# Mutating a nanobody against a Paenibacillus phage protein

The target, a phage protein from Paenibacillus (possibly a single domain), posed a mixed chemical problem. Its site combined a strand bearing both positive and negative charges with nearby nonpolar and aromatic side chains, so a binder had to accommodate charge, backbone hydrogen bonding and hydrophobic surface together. Every structure and binding outcome here came from computation, with no measurement involved.

Target sequence: MPLIYHFDPEQVRIRETVNEEDVEFELTFLQNESLFSNMREVQKKFEDNDVYTDVLFYLNQDQERQYRIIVRKDFYDDFLLALMKYRIVNKLEWVD

Starting nanobody: QVQLQESGGGLEQAGDSLRLSCAASGLDDFNYGMGWFRQAPGKEREFVAYIQWSRGITYYTNSVKGRFTISRDNAKNTVYLQMNSLKPEDTAVYYCARSNVNSDEFPEDEINYWGQGTQVTVSS

Predicted structure:
Amino acid sequence: MPLIYHFDPEQVRIRETVNEEDVEFELTFLQNESLFSNMREVQKKFEDNDVYTDVLFYLNQDQERQYRIIVRKDFYDDFLLALMKYRIVNKLEWVD
Amino acid sequence: QVQLQESGGGLEQAGDSLRLSCAASGLDDFNYGMGWFRQAPGKEREFVAYIQWSRGITYYTNSVKGRFTISRDNAKNTVYLQMNSLKPEDTAVYYCARSNVNSDEFPEDEINYWGQGTQVTVSS
Repeated sequence: MPLIYHFDPEQVRIRETVNEEDVEFELTFLQNESLFSNMREVQKKFEDNDVYTDVLFYLNQDQERQYRIIVRKDFYDDFLLALMKYRIVNKLEWVD
Repeated sequence: QVQLQESGGGLEQAGDSLRLSCAASGLDDFNYGMGWFRQAPGKEREFVAYIQWSRGITYYTNSVKGRFTISRDNAKNTVYLQMNSLKPEDTAVYYCARSNVNSDEFPEDEINYWGQGTQVTVSS
């Protein structure tokens, strides 16, 4: 049962692609500079330590306010919790 | 290995209702897009309905809006298509579909797994 997330589609567009070993997220921030800044905090959480070496962040230089994140499957829930902590998503729930 | 098994197809009269089921097996604990396509004789396969896992939002092709309802039972890994007010033009083979992409779109070229299809026939 995956952890599911909710977000305001007028503020962020989220696309995820499930691969064999990882999940690729594309987050596009729509005219909300504060929410885009919060994504930098998510990035710091994963990059400023040696624990989360399998969560990779790429900022798209050709497209305004787009992140591409590659998340190993065993860090999937950790990534969603960070999105919640920094208010990128606004609700998490388990599906029964 | 992911397998999709449709059931519930059959012969109905115009105006009747029918519920299709699609049981998925081999799924892991990730968010997948699931939905339905259909193919009438001599036509290309067309999108019918999609339920977005992460937000539970539903999408429908225009010709079925207000008549068909897609839903899912995550505990059973099953997606349903409730088809009300059936019309002869709903006659088709209905295919359950799964995409590894969870987004606000469900294009046919992103579908990774197809069921074998279930025949729905609506007589006038």

Numbering runs sequentially along each chain, not by an antibody scheme. Initially, the binder's CDR3 lay along target residues Arg13 to Val18, CDR1 reached Val18, Lys73 and Tyr76, and CDR2 met the N-terminal segment. This sequence was the first working design, against which mutants were compared.

## N102Y and D104Q

With N102Y and D104Q, the complex was predicted to form far less readily. In CDR3, Asn102 had shared a backbone hydrogen bond with target Glu16, and Asp104 a salt bridge with target Arg13. Glutamine removed that charge and tyrosine added bulk, but no reliable binding pose emerged to distinguish their effects.

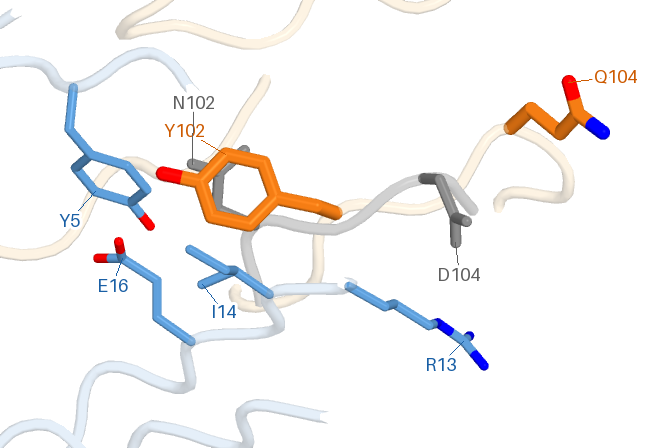
N102Y and D104Q near target Tyr5, Arg13, Ile14 and Glu16, with old side chains gray, new ones orange and target residues blue. In every panel, a dashed line is a polar contact in that particular model; some don't hold up in repeat predictions, and the text doesn't count them.

## S54R and E110V

Swapped into the working design, S54R and E110V severely impaired predicted binding, leaving the pose uncertain. Ser54 in CDR2 had rested against target Tyr5, while Glu110 in CDR3 had paired with target Arg15. Valine could not supply that salt bridge, and arginine may have suited the largely nonpolar N-terminal segment poorly.

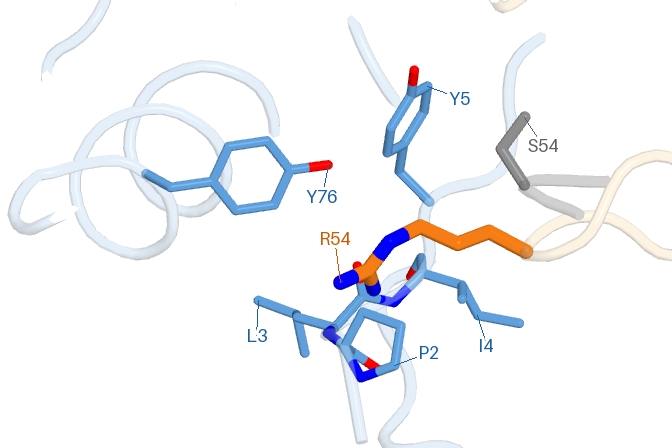
S54R beside target Pro2, Leu3, Ile4, Tyr5 and Tyr76.

## Y32L and E110N

The Y32L/E110N mutant was expected to bind far more weakly and could not be placed with confidence. Leucine offered less surface than the CDR1 ring that had touched target Val18. Neutral asparagine again removed the charge facing target Arg15, a plausible shared cause with the previous mutant.

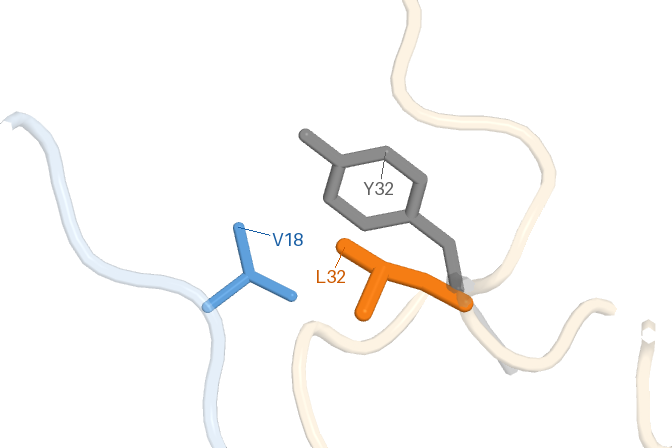
Y32L beside target Val18.

## F30M and V101N

For target binding, F30M with V101N made the modelled nanobody markedly inferior, with no dependable pose. Phe30 in CDR1 had nestled among target Val18, Val23, Lys73 and Tyr76, and Val101 in CDR3 against target Arg15 and Thr17. Trading a rigid ring for a flexible chain, or a nonpolar branch for an amide, could have loosened either patch.

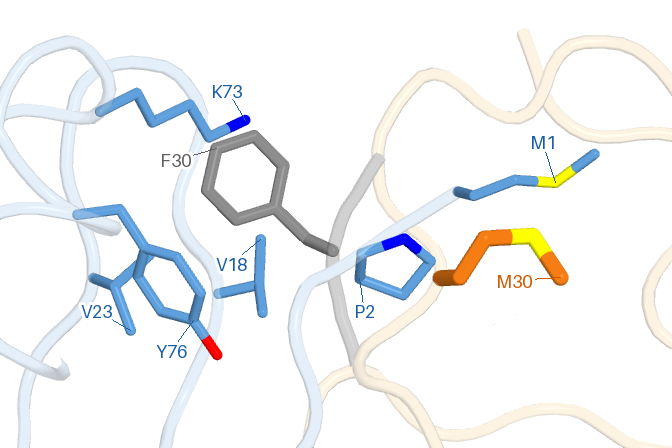
F30M among target Pro2, Val18, Val23, Lys73 and Tyr76.

## N31I and E110Y

Computed binding with N31I and E110Y worsened sharply, and the pose was unresolved. Asn31 in CDR1 had touched target Pro2 and hydrogen-bonded to Tyr76. Isoleucine's side chain could make no such bond, and tyrosine could not replace the binder's salt bridge to target Arg15.

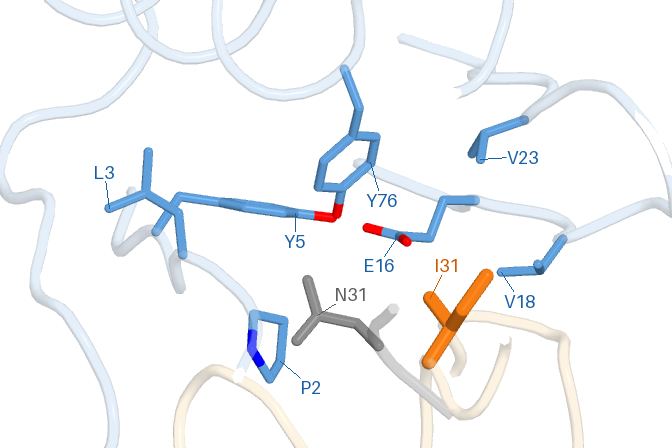
N31I near target Pro2, Glu16, Val18 and Tyr76.

## N31T and S54T

The check on N31T with S54T showed predicted affinity down. Thr54 kept serine's contact with target Tyr5, but Thr31 held no consistent contact, giving up target Pro2 and Tyr76. The loss at position 31 seemed the likelier cause, perhaps because threonine's hydroxyl had too little reach.

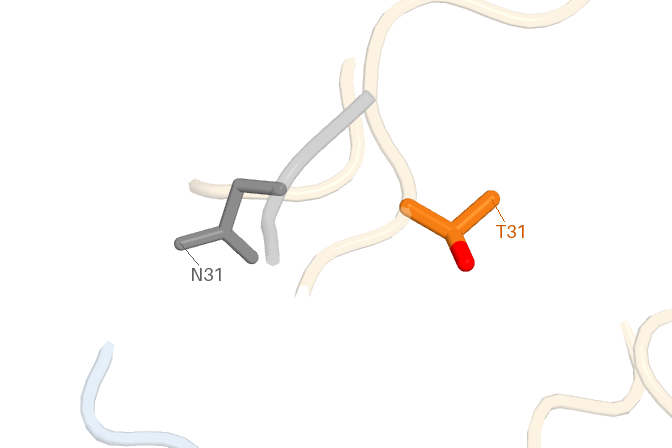
N31T, with no target residue near enough to be drawn.

## S54L and I57S

After S54L and I57S in CDR2, the complex was predicted to form more readily. Leu54 left target Tyr5 for Pro2 and Ile4, nonpolar partners suited to leucine. Position 57 made no lasting contact either way, so leucine was the probable, though unisolated, contributor.

Elsewhere, binder Asp29 gained contact with target Pro2 but lost its hydrogen bond to the Met1 backbone. Binder Asn31 and Asn74 left target Pro2 and Val95, respectively. Both mutations entered the working design.

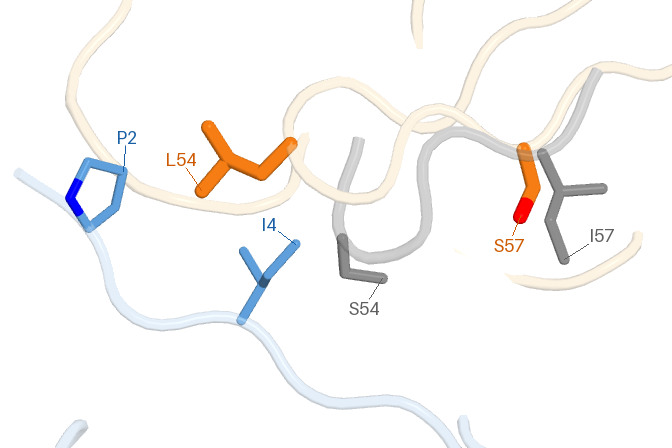
S54L and I57S, shown with target Pro2 and Ile4.

## D28E and E110R

Introducing D28E and E110R greatly weakened modelled binding and left no trustworthy pose. Asp28 in CDR1 had formed a salt bridge with target Lys73, and glutamate at least preserved its charge. Arg110 reversed the charge facing target Arg15, making repulsion the more obvious suspect.

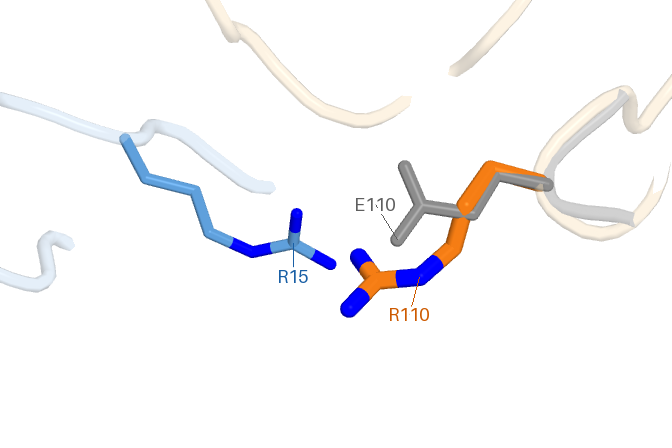
E110R beside target Arg15.

## L54W and V101R

The L54W/V101R mutant was predicted to bind much less strongly, without a settled pose. Tryptophan may have been too bulky for leucine's place against target Pro2 and Ile4. Arginine put a long cation where the binder's compact valine had lain against target Arg15 and Thr17.

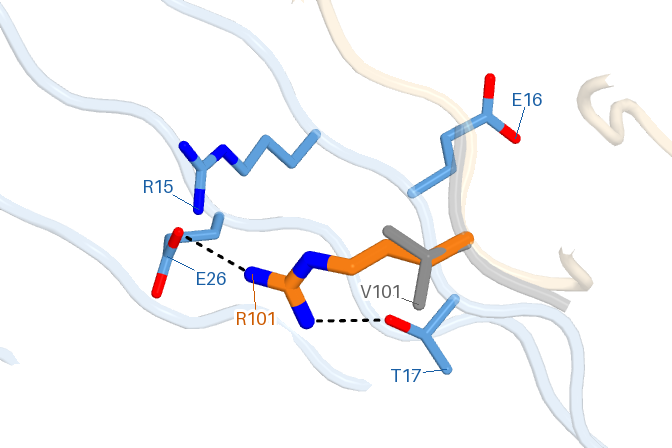
V101R near target Arg15, Glu16, Thr17 and Glu26.

## D29P and Y32N

In predicted binding, D29P with Y32N fell far below the working design. These CDR1 positions had leaned on target Pro2 and Val18, respectively, and now only grazed them. Binder Asn31 also lost a hydrogen bond it had by then formed with target Glu16. Proline's backbone constraint or the missing ring may have unsettled the loop.

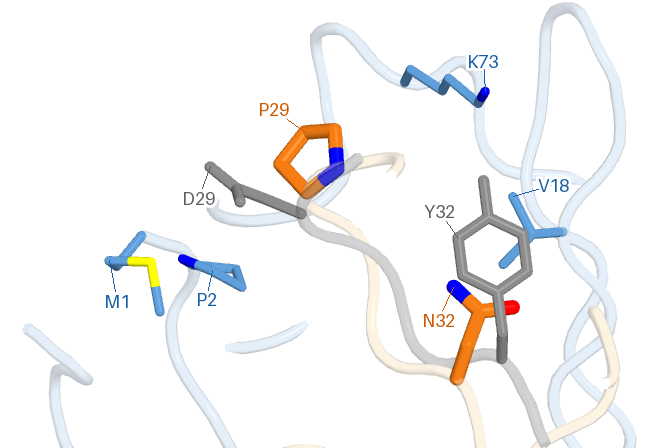
D29P and Y32N near target Met1, Pro2, Val18 and Lys73.

## N31R and N102I

Modelled binding with N31R and N102I improved. Arg31 exchanged asparagine's contacts with target Glu16 for packing against Val18 and Tyr76, plus a hydrogen bond to Tyr76, as befitted a long chain with a polar tip. Ile102 kept the backbone bond to target Glu16 and added packing against it. Either could have driven the gain.

The salt bridge to target Lys73 passed from binder Asp28 to Asp29, and binder Arg55 reached target Ile4. Binder Asp29 and Phe30 lost target Pro2 and Val18, respectively. Both mutations were carried forward.

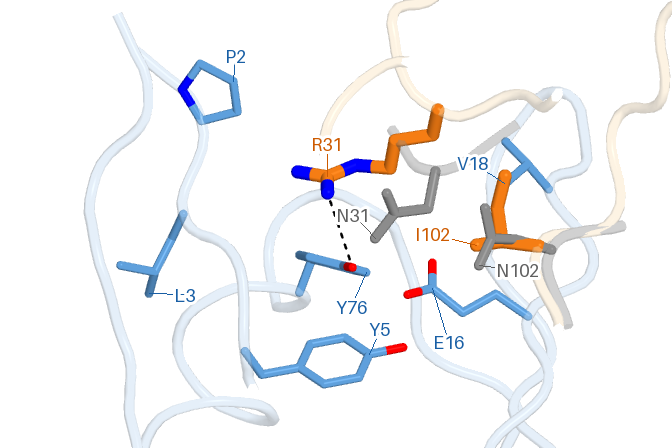
N31R and N102I near target Pro2, Glu16, Val18 and Tyr76.

## R31T and V101Y

Screening R31T with V101Y put computed affinity far lower, with no credible pose. Threonine lacked the length with which binder Arg31 had reached target Val18 and Tyr76. Tyrosine may have crowded target Arg15 and Thr17, where valine had fitted.

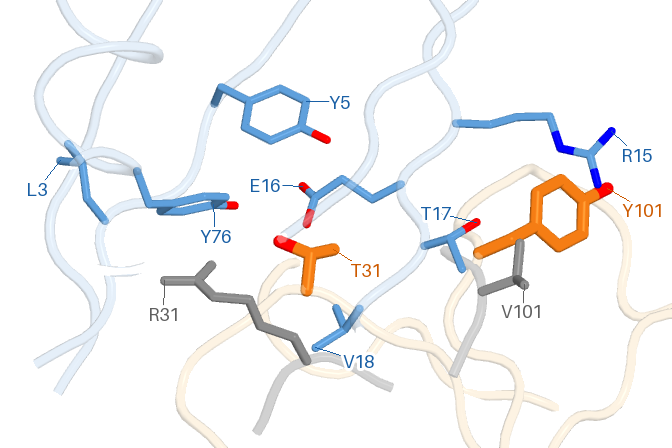
R31T and V101Y near target Arg15, Thr17, Val18 and Tyr76.

## N100V and S103D

With N100V and S103D in CDR3, the complex was expected to form much less readily. Yet Val100 retained the backbone bond to target Val18 and added packing there. Asp103 kept serine's contact with target Arg15 and gained salt bridges to Arg13 and Arg15. Only binder Arg55's contact with target Ile4 disappeared, so the contacts did not explain the drop.

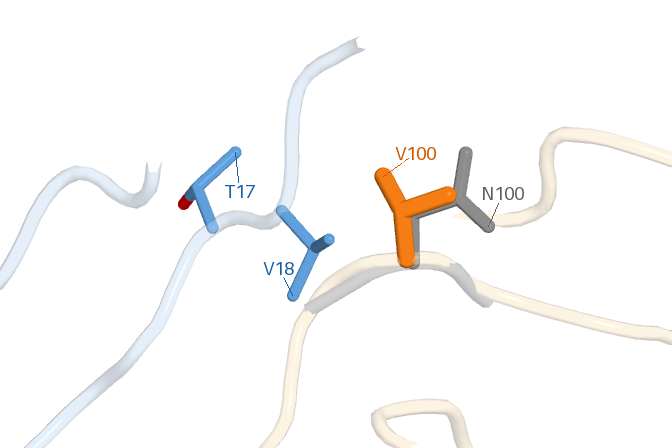
N100V beside target Thr17 and Val18.

## L54V and D104N

Placed in the working design, L54V and D104N strongly impaired predicted binding. Val54 still touched target Pro2 and Ile4 but missed Val95, which the longer leucine now reached. Neutral Asn104 lost the salt bridge to target Arg13 and found no stable replacement. Binder Arg31 also left target Val18. Lost reach and lost charge probably both mattered.

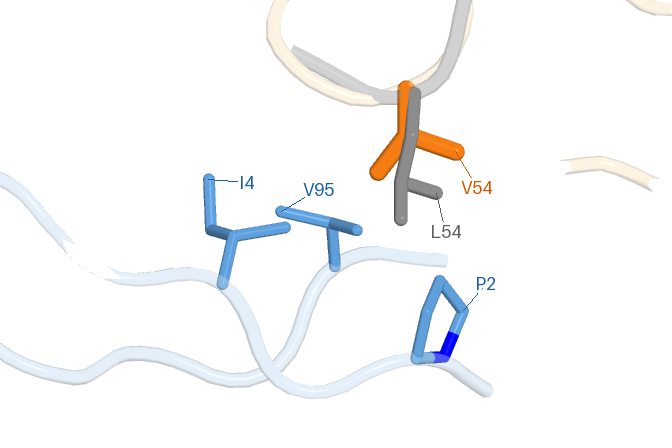
L54V beside target Pro2, Ile4 and Val95.

## S103A and P107L

The S103A/P107L mutant was predicted to bind more strongly. Ala103 touched target Arg15 as serine had, suggesting that the hydroxyl was dispensable. Leu107, also in CDR3, merely brushed Arg15, where proline had made no regular contact.

Binder Asp104 gained packing against target Arg13, and Glu105 a salt bridge to Arg15, while binder Asp29 and Arg55 lost target Lys73 and Ile4, respectively. CDR3 may have settled more snugly, though neither mutation could be credited alone. Both joined the working design.

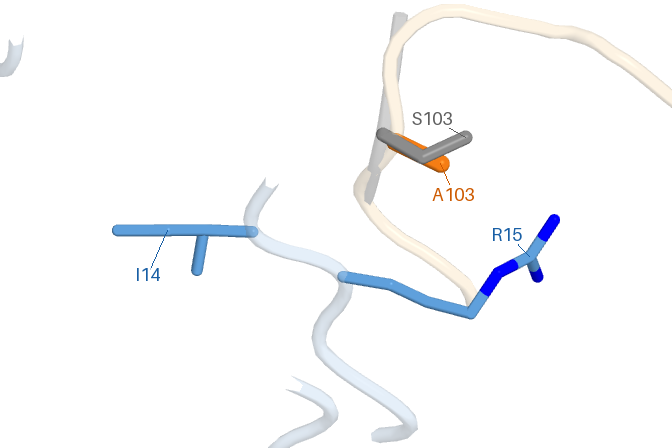
S103A beside target Ile14 and Arg15.

## R31K and I102F

For binding, R31K with I102F made the modelled nanobody far inferior. Lys31 preserved arginine's contacts with target Tyr76, adding Val18 packing and a Glu16 salt bridge. Phe102 retained both of isoleucine's interactions with target Glu16. Binder Asp104 stopped packing against target Arg13, but that scarcely explained so large a decline.

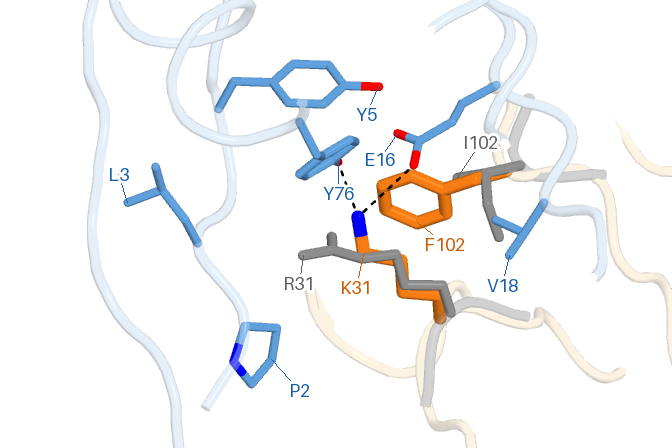
R31K and I102F near target Tyr5, Glu16, Val18 and Tyr76.

## N100T and D104R

Predicted binding with N100T and D104R deteriorated greatly. Thr100 kept the backbone pairing with target Val18 but lost asparagine's additional hydrogen bond to that backbone. Arg104 abandoned target Arg13 and only skimmed Pro9, consistent with repulsion between like charges.

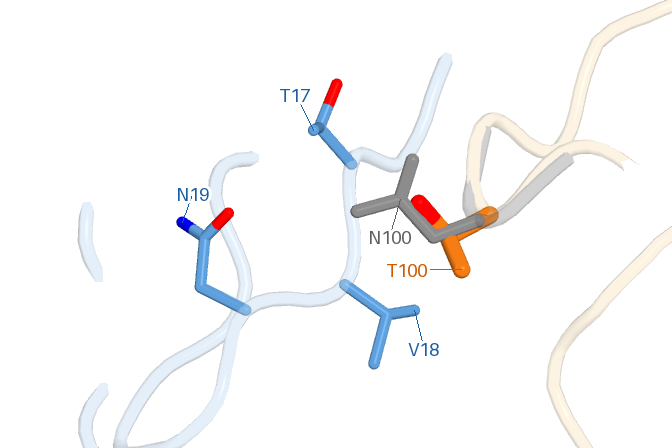
N100T beside target Thr17, Val18 and Asn19.

## R55V and E105Y

The assessment of R55V with E105Y showed computed affinity steeply down and no convincing pose. Arg55 in CDR2 had lain against target Tyr5 and hydrogen-bonded to its backbone, while Glu105 in CDR3 had bridged target Arg13 and Arg15. Valine lacked a side-chain donor and tyrosine lacked the charge, so both anchors were presumably compromised.

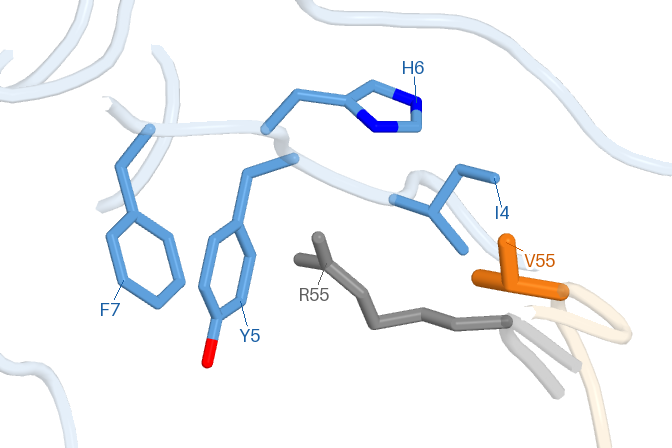
R55V near target Ile4, Tyr5, His6 and Phe7.

## V101T and D104E

After V101T and D104E, the complex was predicted to form less readily. Thr101 replaced valine's packing against target Arg15 and Thr17 with a hydrogen bond to Thr17. Glu104 kept its charge but left target Arg13, lightly touching Phe7 and Pro9, which suggested that length mattered too. Binder Asn100 lost its extra bond to target Val18, and Ile102 its packing against Glu16.

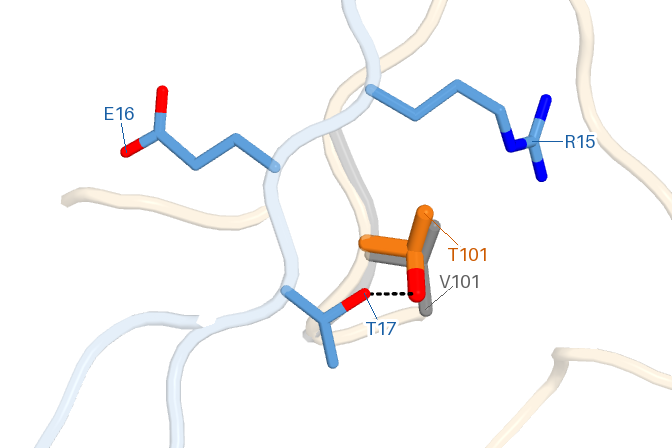
V101T beside target Arg15, Glu16 and Thr17.

## What the predictions favor

The best design carried N31R, S54L, I57S, N102I, S103A and P107L. It had a confidently modelled interface and was predicted to bind far better than the starting nanobody.

Final nanobody: QVQLQESGGGLEQAGDSLRLSCAASGLDDFRYGMGWFRQAPGKEREFVAYIQWLRGSTYYTNSVKGRFTISRDNAKNTVYLQMNSLKPEDTAVYYCARSNVIADEFLEDEINYWGQGTQVTVSS

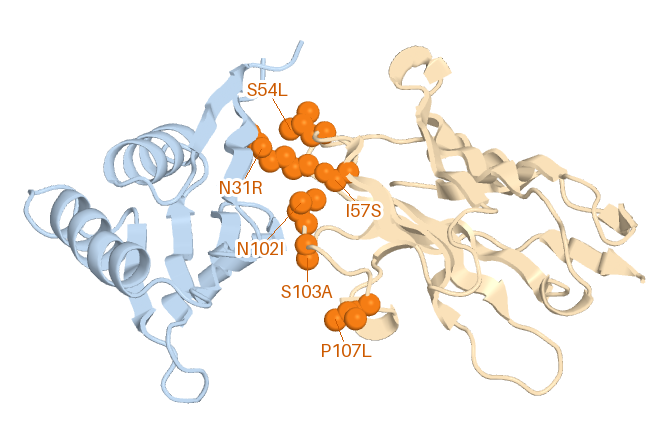
The final complex, with the target pale blue, the binder pale orange and side chains that differ from the start as orange spheres.

Because mutations came in pairs, individual preferences remained inferences. The predictions favored a CDR3 that paired with the backbone of target Glu16 and Val18, with Asn100 supplying an extra hydrogen bond and compact, nonpolar Val101, Ile102 and Ala103 lying along target Arg15 to Thr17. Binder Asp104, Glu105 and Glu110 provided the acids for target Arg13 and Arg15.

Outside CDR3, they favored a medium-sized aliphatic Leu54 against target Pro2, Ile4 and Val95, and Phe30 against Pro2. Long hydrogen-bond donors, binder Arg31 and Arg55, served target Tyr76 and the Tyr5 backbone, respectively.

The predictions argued against neutralizing or reversing those three acids, lengthening binder Asp104, placing polar or bulky residues at 101, or putting aromatic rings at 102. Extra salt bridges alone were no guarantee of stronger predicted binding.